Scientist: The target is nucleoid-associated protein BWX54_00599, from the PVC group: MANFMKMMKQAADMQKNMAKAQEALAALELEHSAGGGAVRVTITGDGNITAIRLDPALVQGGDVEMLEDLLLTAVRGAQDQARETAATEMKKLTAGLNLPPGFGL

The starting binder is an antibody Fv: VH: EVQLVQSGAEVKKPGASVKVSCKASGYTFTSLPMHWVRQAPGQGLEWIGGILPYDGQAFYRRKFQGRVTMTADTSTSTVYMELSSLRSEDTAVYYCARDYMKRRKLKVYWGQGTLVTVSS VL: DVQVTQSPSSLSASVGDRVTITCRSSQSNSKIYRSKIISWYLHKPGKAPQLLIYEASKRASGVPDRFSGSGSGTDFTLTISSLQPEDFATYYCQQDEGYKWTFGQGTKVEIK

Predicted structure:
Amino acid sequence: MANFMKMMKQAADMQKNMAKAQEALAALELEHSAGGGAVRVTITGDGNITAIRLDPALVQGGDVEMLEDLLLTAVRGAQDQARETAATEMKKLTAGLNLPPGFGL
Amino acid sequence: EVQLVQSGAEVKKPGASVKVSCKASGYTFTSLPMHWVRQAPGQGLEWIGGILPYDGQAFYRRKFQGRVTMTADTSTSTVYMELSSLRSEDTAVYYCARDYMKRRKLKVYWGQGTLVTVSS
Amino acid sequence: DVQVTQSPSSLSASVGDRVTITCRSSQSNSKIYRSKIISWYLHKPGKAPQLLIYEASKRASGVPDRFSGSGSGTDFTLTISSLQPEDFATYYCQQDEGYKWTFGQGTKVEIK
């Protein structure tokens, strides 16, 4: 009885903490840039891109291939940063729990 | 193949000016800056400044503000760095360098270096 | 103004050793978490600098696997997993912020 009730409370606490973590991630602003700041991408901690900024000089040069490469670099970098941030928060939530192998992420 | 070819070595007296050129060949200028970096004997790499070739906007390390002018000539794919009021501590090898991004891989191309010697 | 500090200033190591060089960039007070654009260069006398690592962890074309970069925030690391005779050189970290380059003071790696 006591071990079952302890596990039920741990599950409820984890669900509550996960919801708080998701809200906190959605509120985070992260920025990743490419080309020394020629392209800047803003993304939330839960992976939503909210802004893309280009240096006008980059556009004026007319090198569309380089612009596409810099954009892809900045977008992929922003997504990776958000993914790493979210993974770090999940690792904190599971720290101190004695979970069976394969449980969780 | 991309090459940055710089002008030849210079010997100058204190108080004079030097103008070093850097010509890009192998393809057109990029929208990213051309940078200038120097290394004095026994010293580390020191960034001087850079220029966006297509709009001519230059930006300089604070230490060089007022003594350095950078210009670009897009018709010849050449950038210039002029350093005035030379001192003996300006003796260095001066490099131009250019960022190039393709397929999300960065390359930085460097000129061969230009030795500027400032001596009495 | 961005400040970039390398550690150590010099080191001696043997062929086969693992070498680690650290780079610390000045902190920002912005509430937006901005990733820093950090590159690592190798420089030998009489030659132009050679890009090793860009964007903290990406290896430049033609750079051997023994070179790796890591870090985020303000602290970054270059690792040479098994030092080779050709790796004695001076190494620089470099931050690019708004097209302005800032080099660390350099780390001279000497082979014993």
């Amino acid at each position: 009885m006591a071990n079952f009730m302890k596990m039920m409370k741990q599950a409820a606490d984890m669900q509550k903490n996960m919801a708080k973590a998701q809200e906190a991630l959605a509120a985070l602003e992260l920025e990743h840039s490419a080309g020394g700041g020629a392209v800047r991408v803003t993304i939330t901690g839960d992976g939503n891109i909210t802004a893309i900024r280009l240096d006008p000089a980059l556009v004026q040069g007319g090198d569309v291939e380089m612009l596409e490469d810099l954009l892809l670099t900045a977008v992929r970098g922003a997504q990776d940063q958000a993914r790493e941030t979210a993974a770090t928060e999940m690792k904190k939530l599971t720290a101190g729990l004695n979970l069976p192998p394969g449980f969780g992420l | 193949e991309v090459q940055l070819v710089q002008s030849g070595a210079e010997v100058k007296k204190p108080g004079a000016s030097v103008k070093v050129s850097c010509k890009a060949s192998g393809y057109t200028f990029t929208s990213l800056p051309m940078h200038w970096v120097r290394q004095a004997p026994g010293q580390g790499l020191e960034w001087i400044g850079g220029i966006l070739p297509y709009d001519g906007q230059a930006f300089y390390r604070r230490k060089f503000q007022g003594r350095v002018t950078m210009t670009a000539d897009t018709s010849t794919s050449t950038v210039y760095m002029e350093l005035s009021s030379l001192r003996s501590e300006d003796t260095a090898v001066y490099y131009c360098a250019r960022d190039y991004m393709k397929r999300r891989k960065l390359k930085v191309y460097w000129g061969q270096g230009t030795l500027v010697t400032v001596s009495s | 103004d961005v400040q970039v500090t390398q550690s150590p200033s010099s080191l001696s190591a043997s062929v086969g050793d693992r070498v680690t060089i650290t780079c610390r960039s000045s902190q920002s007070n912005s509430k937006i978490y901005r990733s820093k654009i950090i590159s690592w260069y190798l420089h030998k006398p009489g030659k132009a600098p050679q890009l090793l690592i860009y964007e903290a962890s990406k290896r430049a074309s033609g750079v051997p696997d023994r070179f790796s970069g890591s870090g985020s925030g303000t602290d970054f690391t270059l690792t040479i997993s098994s030092l080779q005779p050709e790796d004695f050189a001076t190494y620089y970290c470099q931050q690019d912020e708004g097209y302005k380059w800032t080099f660390g003071q350099g780390t001279k790696v000497e082979i014993k």

Where do they meet?

Colleague: The light chain follows the target's Glu29 to Ala34 strand and the glycine loop beyond it. The heavy chain covers helical surfaces around Ala57, Met66 and Asp69. Binder residues carry HC or LC, numbered sequentially along each chain; unprefixed residues are the target's. All structures and binding effects are computed, with none tested experimentally.

Scientist: What does the first step, LC p.Tyr33Ile in CDR-L1, do?

Colleague: It scores above the start and becomes the baseline. Isoleucine gives up Leu28 but retains packing against Leu30 and backbone hydrogen bonds to Glu29, Glu31 and Gln81. Its beta-branched shape may suit this strand pairing.

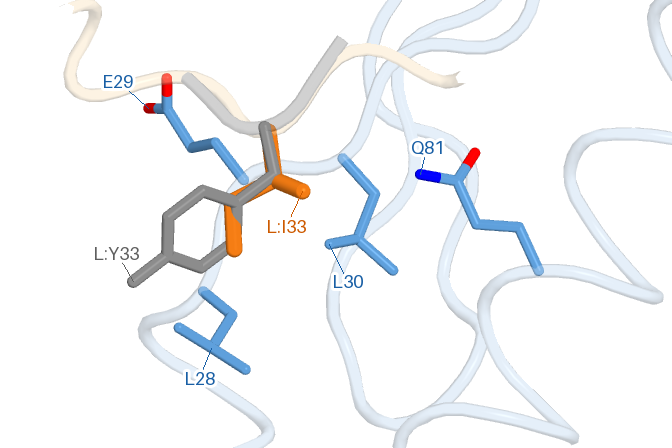
LC p.Tyr33Ile, old side chain gray and new orange, with target Leu28, Glu29, Leu30 and Gln81 in blue. Here and below, any dashes link polar atoms that lie close in one sampled model; a bond that most other predictions lack is treated as absent in the text.

Scientist: And HC p.Arg103Glu in CDR-H3?

Colleague: It scores about level, so the baseline stays. Both residues bond to Asp69 through their backbone, which probably explains why reversing the charge matters little.

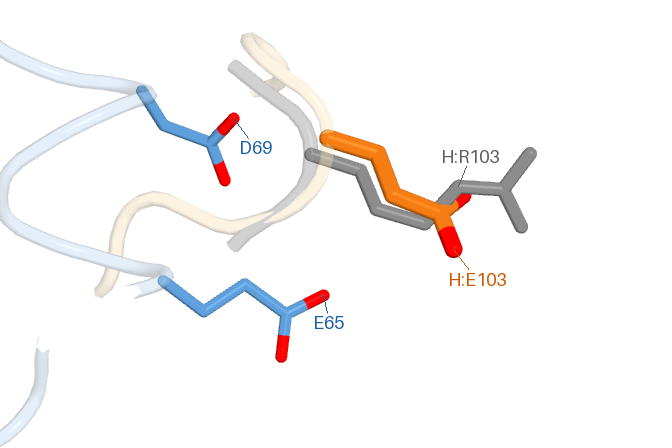
HC p.Arg103Glu with target Glu65 and Asp69.

Scientist: What about its neighbours, HC p.Lys102Arg and HC p.Arg104Ile?

Colleague: The pair is superior by the score and carries forward. Where lysine only grazes the target, HC Arg102 forms salt bridges with Asp63 and Glu65. HC Ile104 still rests against Asp69 and Leu72, without placing a positive charge near Arg76. Either change could contribute.

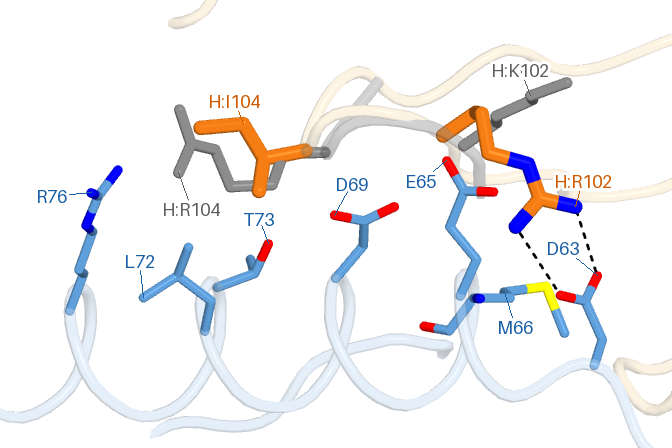
HC p.Lys102Arg and HC p.Arg104Ile with target Asp63, Glu65, Asp69, Leu72 and Arg76.

Scientist: HC p.Leu52Val in CDR-H2, with LC p.Ile37Thr in CDR-L1?

Colleague: That step scores far below the baseline. The shorter valine hardly reaches Ala57, which leucine lies against, while LC position 37 stays marginal. LC Tyr99 also loses packing with Ala38 and Asp55, so the cost may be partly indirect.

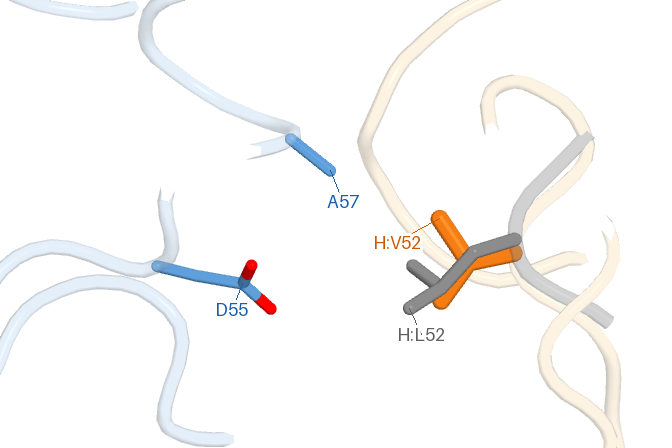
HC p.Leu52Val with target Asp55 and Ala57.

Scientist: How does HC p.Arg102Gly fare?

Colleague: It is far inferior by the score. Both salt bridges vanish, and HC Ile104 leaves Asp69. This acidic patch appears to favor a long, positive side chain, though glycine may also loosen the loop.

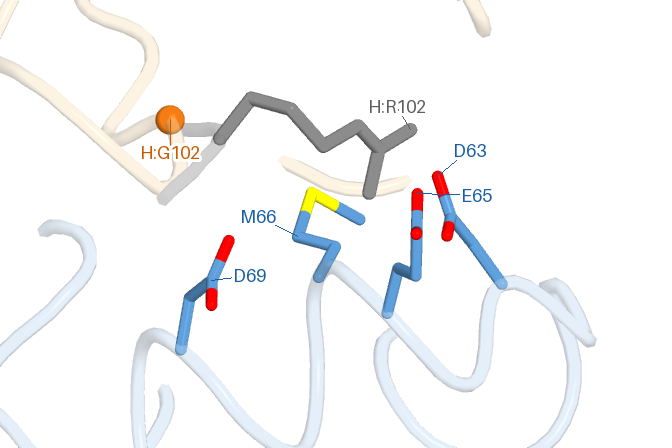
HC p.Arg102Gly with target Asp63, Glu65, Met66 and Asp69.

Scientist: LC p.Ser35Tyr in CDR-L1, plus LC p.Lys58Ser in CDR-L2?

Colleague: Together they score far below the baseline. Beforehand, LC Ser35 hydrogen-bonds to Glu31 and His32, while LC Lys58 merely brushes Thr73. The variant cannot be placed reliably, so crowding by tyrosine is only a guess.

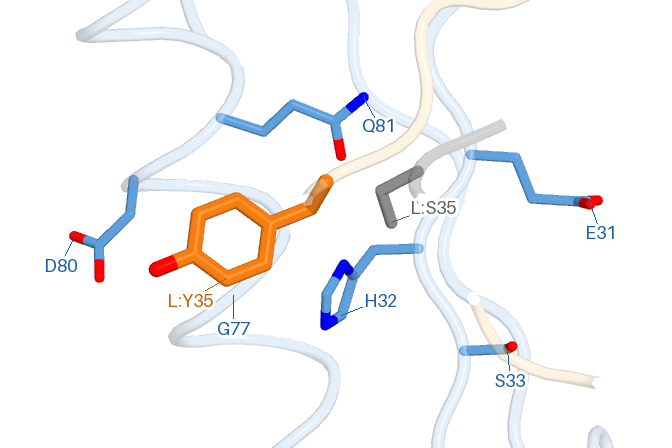
LC p.Ser35Tyr with target Glu31, His32, Ser33 and Gln81.

Scientist: And HC p.Tyr54His in CDR-H2 with LC p.Ser35Asn?

Colleague: This also scores far below, with no dependable binding geometry. It replaces both the ring lying against Gln60 and Gly61 and the strand-bonding serine. Even asparagine may be too large there, but the two effects cannot be separated.

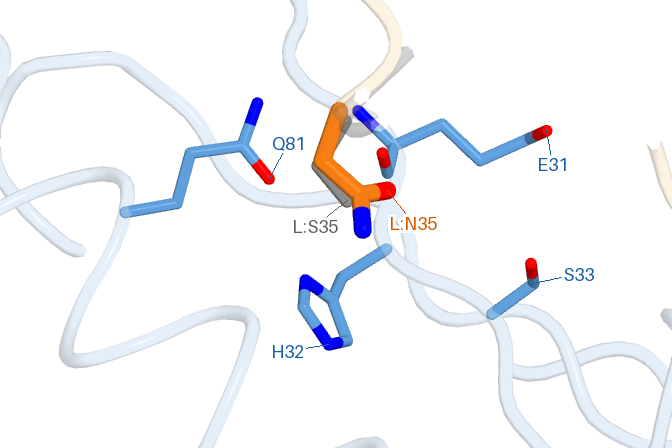
LC p.Ser35Asn with target Glu31, His32, Ser33 and Gln81.

Scientist: What of LC p.Arg34Glu and LC p.Ile37Asn, both in CDR-L1?

Colleague: By the score, they are far inferior. The salt bridge to Glu31 disappears and the binder shifts, with LC Glu34 bonding to Ser33 and the glycine loop, perhaps repelled by Glu31. LC Asn37 makes no lasting contact.

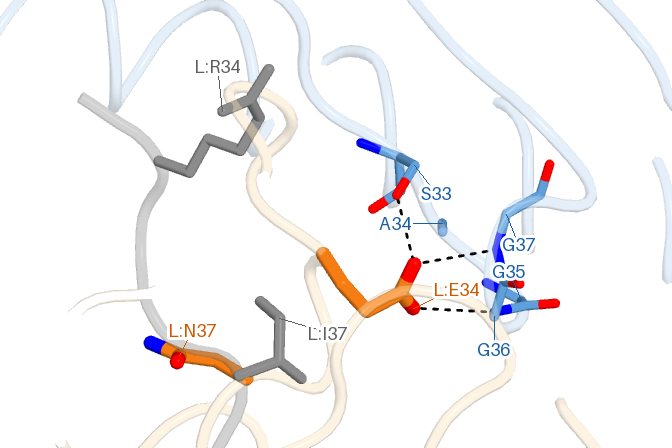
LC p.Arg34Glu and LC p.Ile37Asn with target Ser33 through Gly37, the old binder overlaid on the new pose.

Scientist: Suppose LC p.Ser35Tyr comes with LC p.Ile37Leu?

Colleague: It scores far below the baseline, and its placement is again uncertain. LC Ile37 has little contact to lose, so suspicion falls on replacing the serine, though that is never changed alone.

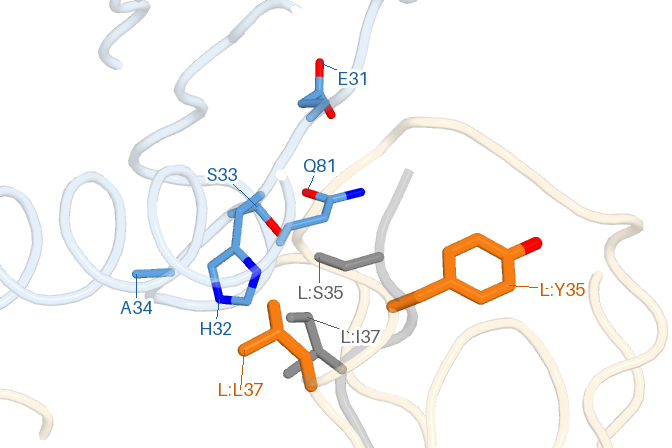
LC p.Ser35Tyr and LC p.Ile37Leu overlaid on the earlier pose, with target Glu31 through Ala34 and Gln81.

Scientist: HC p.Gln57Arg in CDR-H2, with LC p.Glu55Gln in CDR-L2?

Colleague: This step scores above the baseline and replaces it. HC Arg57 bridges to target Asp55, where glutamine has no stable contact. LC Gln55 turns a glancing approach into hydrogen bonds with His32 and the Ser33 backbone, plus packing against Thr73. Its amide can donate hydrogen bonds, unlike glutamate's carboxylate. Both changes plausibly help.

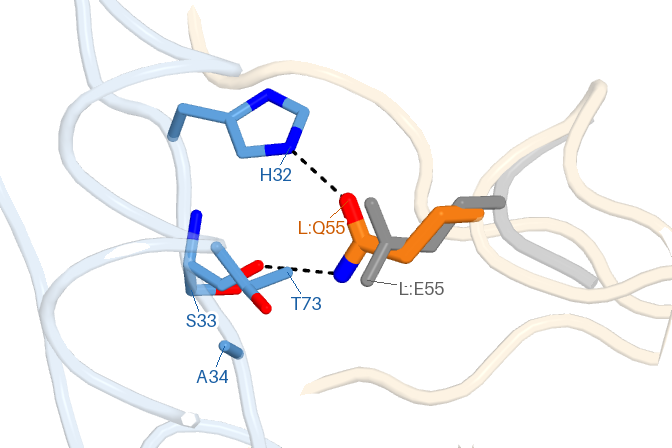
LC p.Glu55Gln with target His32, Ser33, Ala34 and Thr73.

Scientist: What does HC p.Ser31Thr in CDR-H1 do?

Colleague: It roughly ties by the score and is not kept. Hydrogen bonds to the Ala57 and Leu58 backbones give way to broader packing on those residues and Gly61, apparently an even trade.

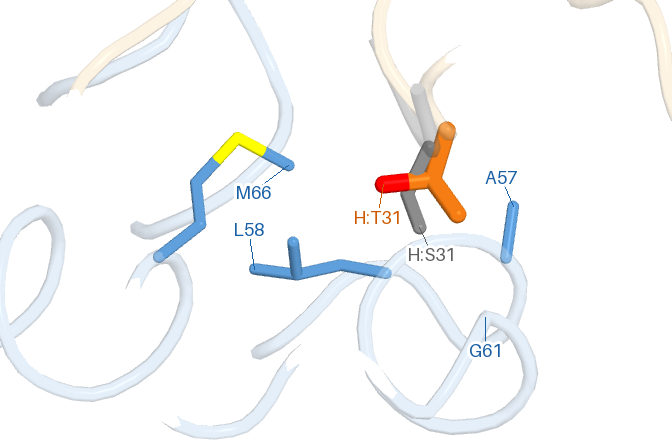
HC p.Ser31Thr with target Ala57, Leu58, Gly61 and Met66.

Scientist: And LC p.Ile37His alone?

Colleague: It scores below the baseline. Histidine keeps the His32 contact and adds hydrogen bonds to Ser33, but LC Gln55 loses its hold on His32, Ser33 and Thr73. The two side chains seem to compete.

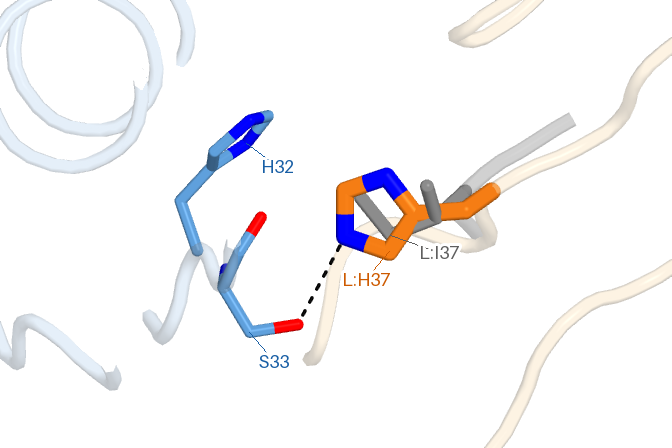
LC p.Ile37His with target His32 and Ser33.

Scientist: HC p.Tyr54Gly together with HC p.Ile104Arg?

Colleague: They score about even with the baseline, which stays. Glycine loses the Gly61 contact, while arginine keeps Leu72 and bonds to Asp69 through its backbone. Neither replaced side chain looks essential, although opposing effects could cancel.

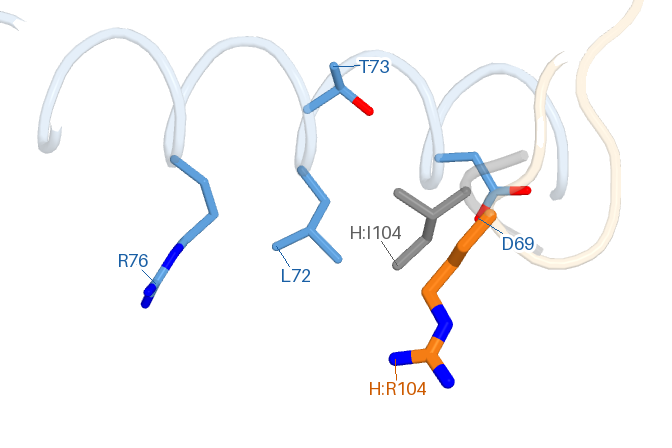
HC p.Ile104Arg with target Asp69, Leu72, Thr73 and Arg76.

Scientist: How about HC p.Arg57Lys with LC p.Ile37Leu?

Colleague: That pair is far inferior by the score. Lysine keeps the charge yet loses the bridge to target Asp55, perhaps lacking arginine's reach. Packing at LC position 37 moves from His32 to Ser33, and LC Ser35 and LC Gln55 lose their bonds to Gln81 and Ser33, respectively. Either change could be responsible.

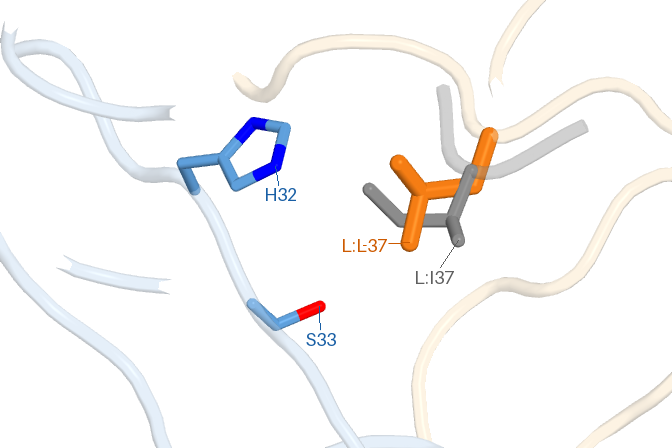
LC p.Ile37Leu with target His32 and Ser33.

Scientist: HC p.Ser31Trp, plus LC p.Ile32Trp in CDR-L1?

Colleague: They score far below the baseline. The serine bonds to Ala57 and Leu58, and the isoleucine rests on Glu29. Bulky indoles may not fit there, but without a trustworthy pose the cause stays open.

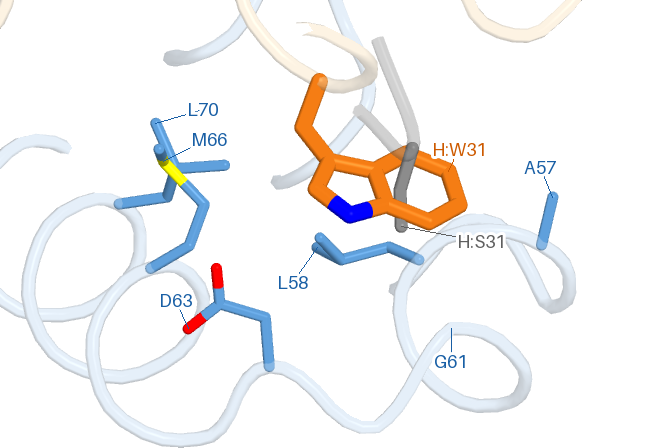
HC p.Ser31Trp with target Ala57, Leu58, Gly61 and Met66.

Scientist: And HC p.Tyr100Leu in CDR-H3 with LC p.Arg34His?

Colleague: The result is inferior by the score. HC position 100 only skims the target either way. Histidine replaces the Glu31 salt bridge with a hydrogen bond, so lost charge pairing is a plausible, unisolated cause.

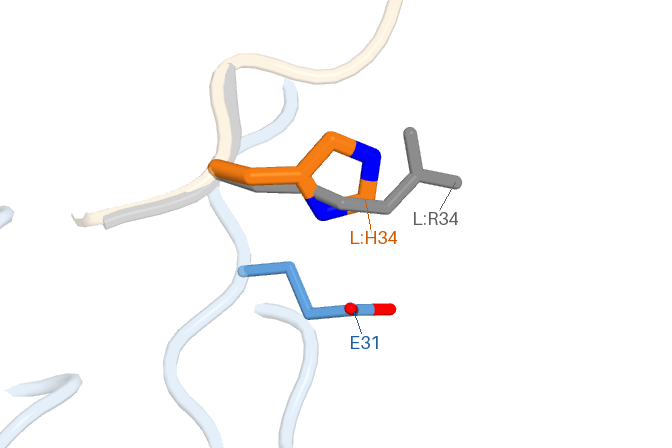
LC p.Arg34His with target Glu31.

Scientist: Which design is best overall?

Colleague: The one carrying LC p.Tyr33Ile, LC p.Glu55Gln, HC p.Gln57Arg, HC p.Lys102Arg and HC p.Arg104Ile. It scores far above the start, with a confidently predicted interface: VH: EVQLVQSGAEVKKPGASVKVSCKASGYTFTSLPMHWVRQAPGQGLEWIGGILPYDGRAFYRRKFQGRVTMTADTSTSTVYMELSSLRSEDTAVYYCARDYMRRIKLKVYWGQGTLVTVSS VL: DVQVTQSPSSLSASVGDRVTITCRSSQSNSKIIRSKIISWYLHKPGKAPQLLIYQASKRASGVPDRFSGSGSGTDFTLTISSLQPEDFATYYCQQDEGYKWTFGQGTKVEIK

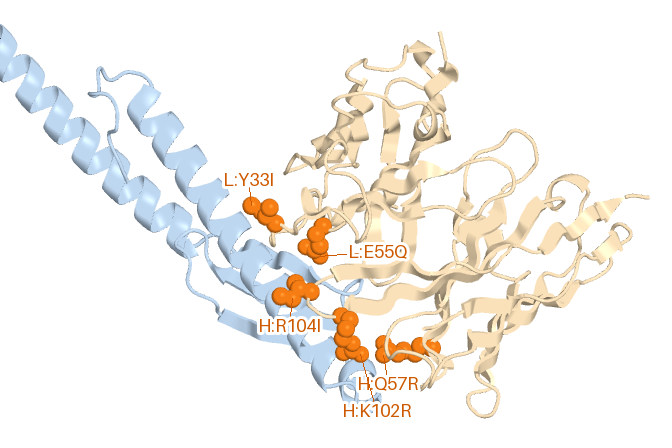
The final complex, target pale blue and binder pale orange, with side chains that differ from the start as orange spheres.

Scientist: So what does this target want from a binder?

Colleague: The predictions favor arginines facing its acidic residues: HC Arg102 at Asp63 and Glu65, HC Arg57 at Asp55, and LC Arg34 at Glu31. Only the first is supported by a single change.

Along the strand, they favor beta-branched LC Ile33, small, polar LC Ser35, and the amide of LC Gln55, with nonpolar LC Ile37 beside it. HC Leu32 and HC Met101 supply hydrophobic packing around Leu70, and LC Gly98 and LC Tyr99 bond to Gly36, though none of these four is varied. HC position 103 tolerates charge reversal, and HC position 31 accepts threonine.

They argue against removing those salt bridges, enlarging LC Ser35, putting tryptophans at both HC 31 and LC 32, or adding hydrogen bonds that displace a neighbour's contacts.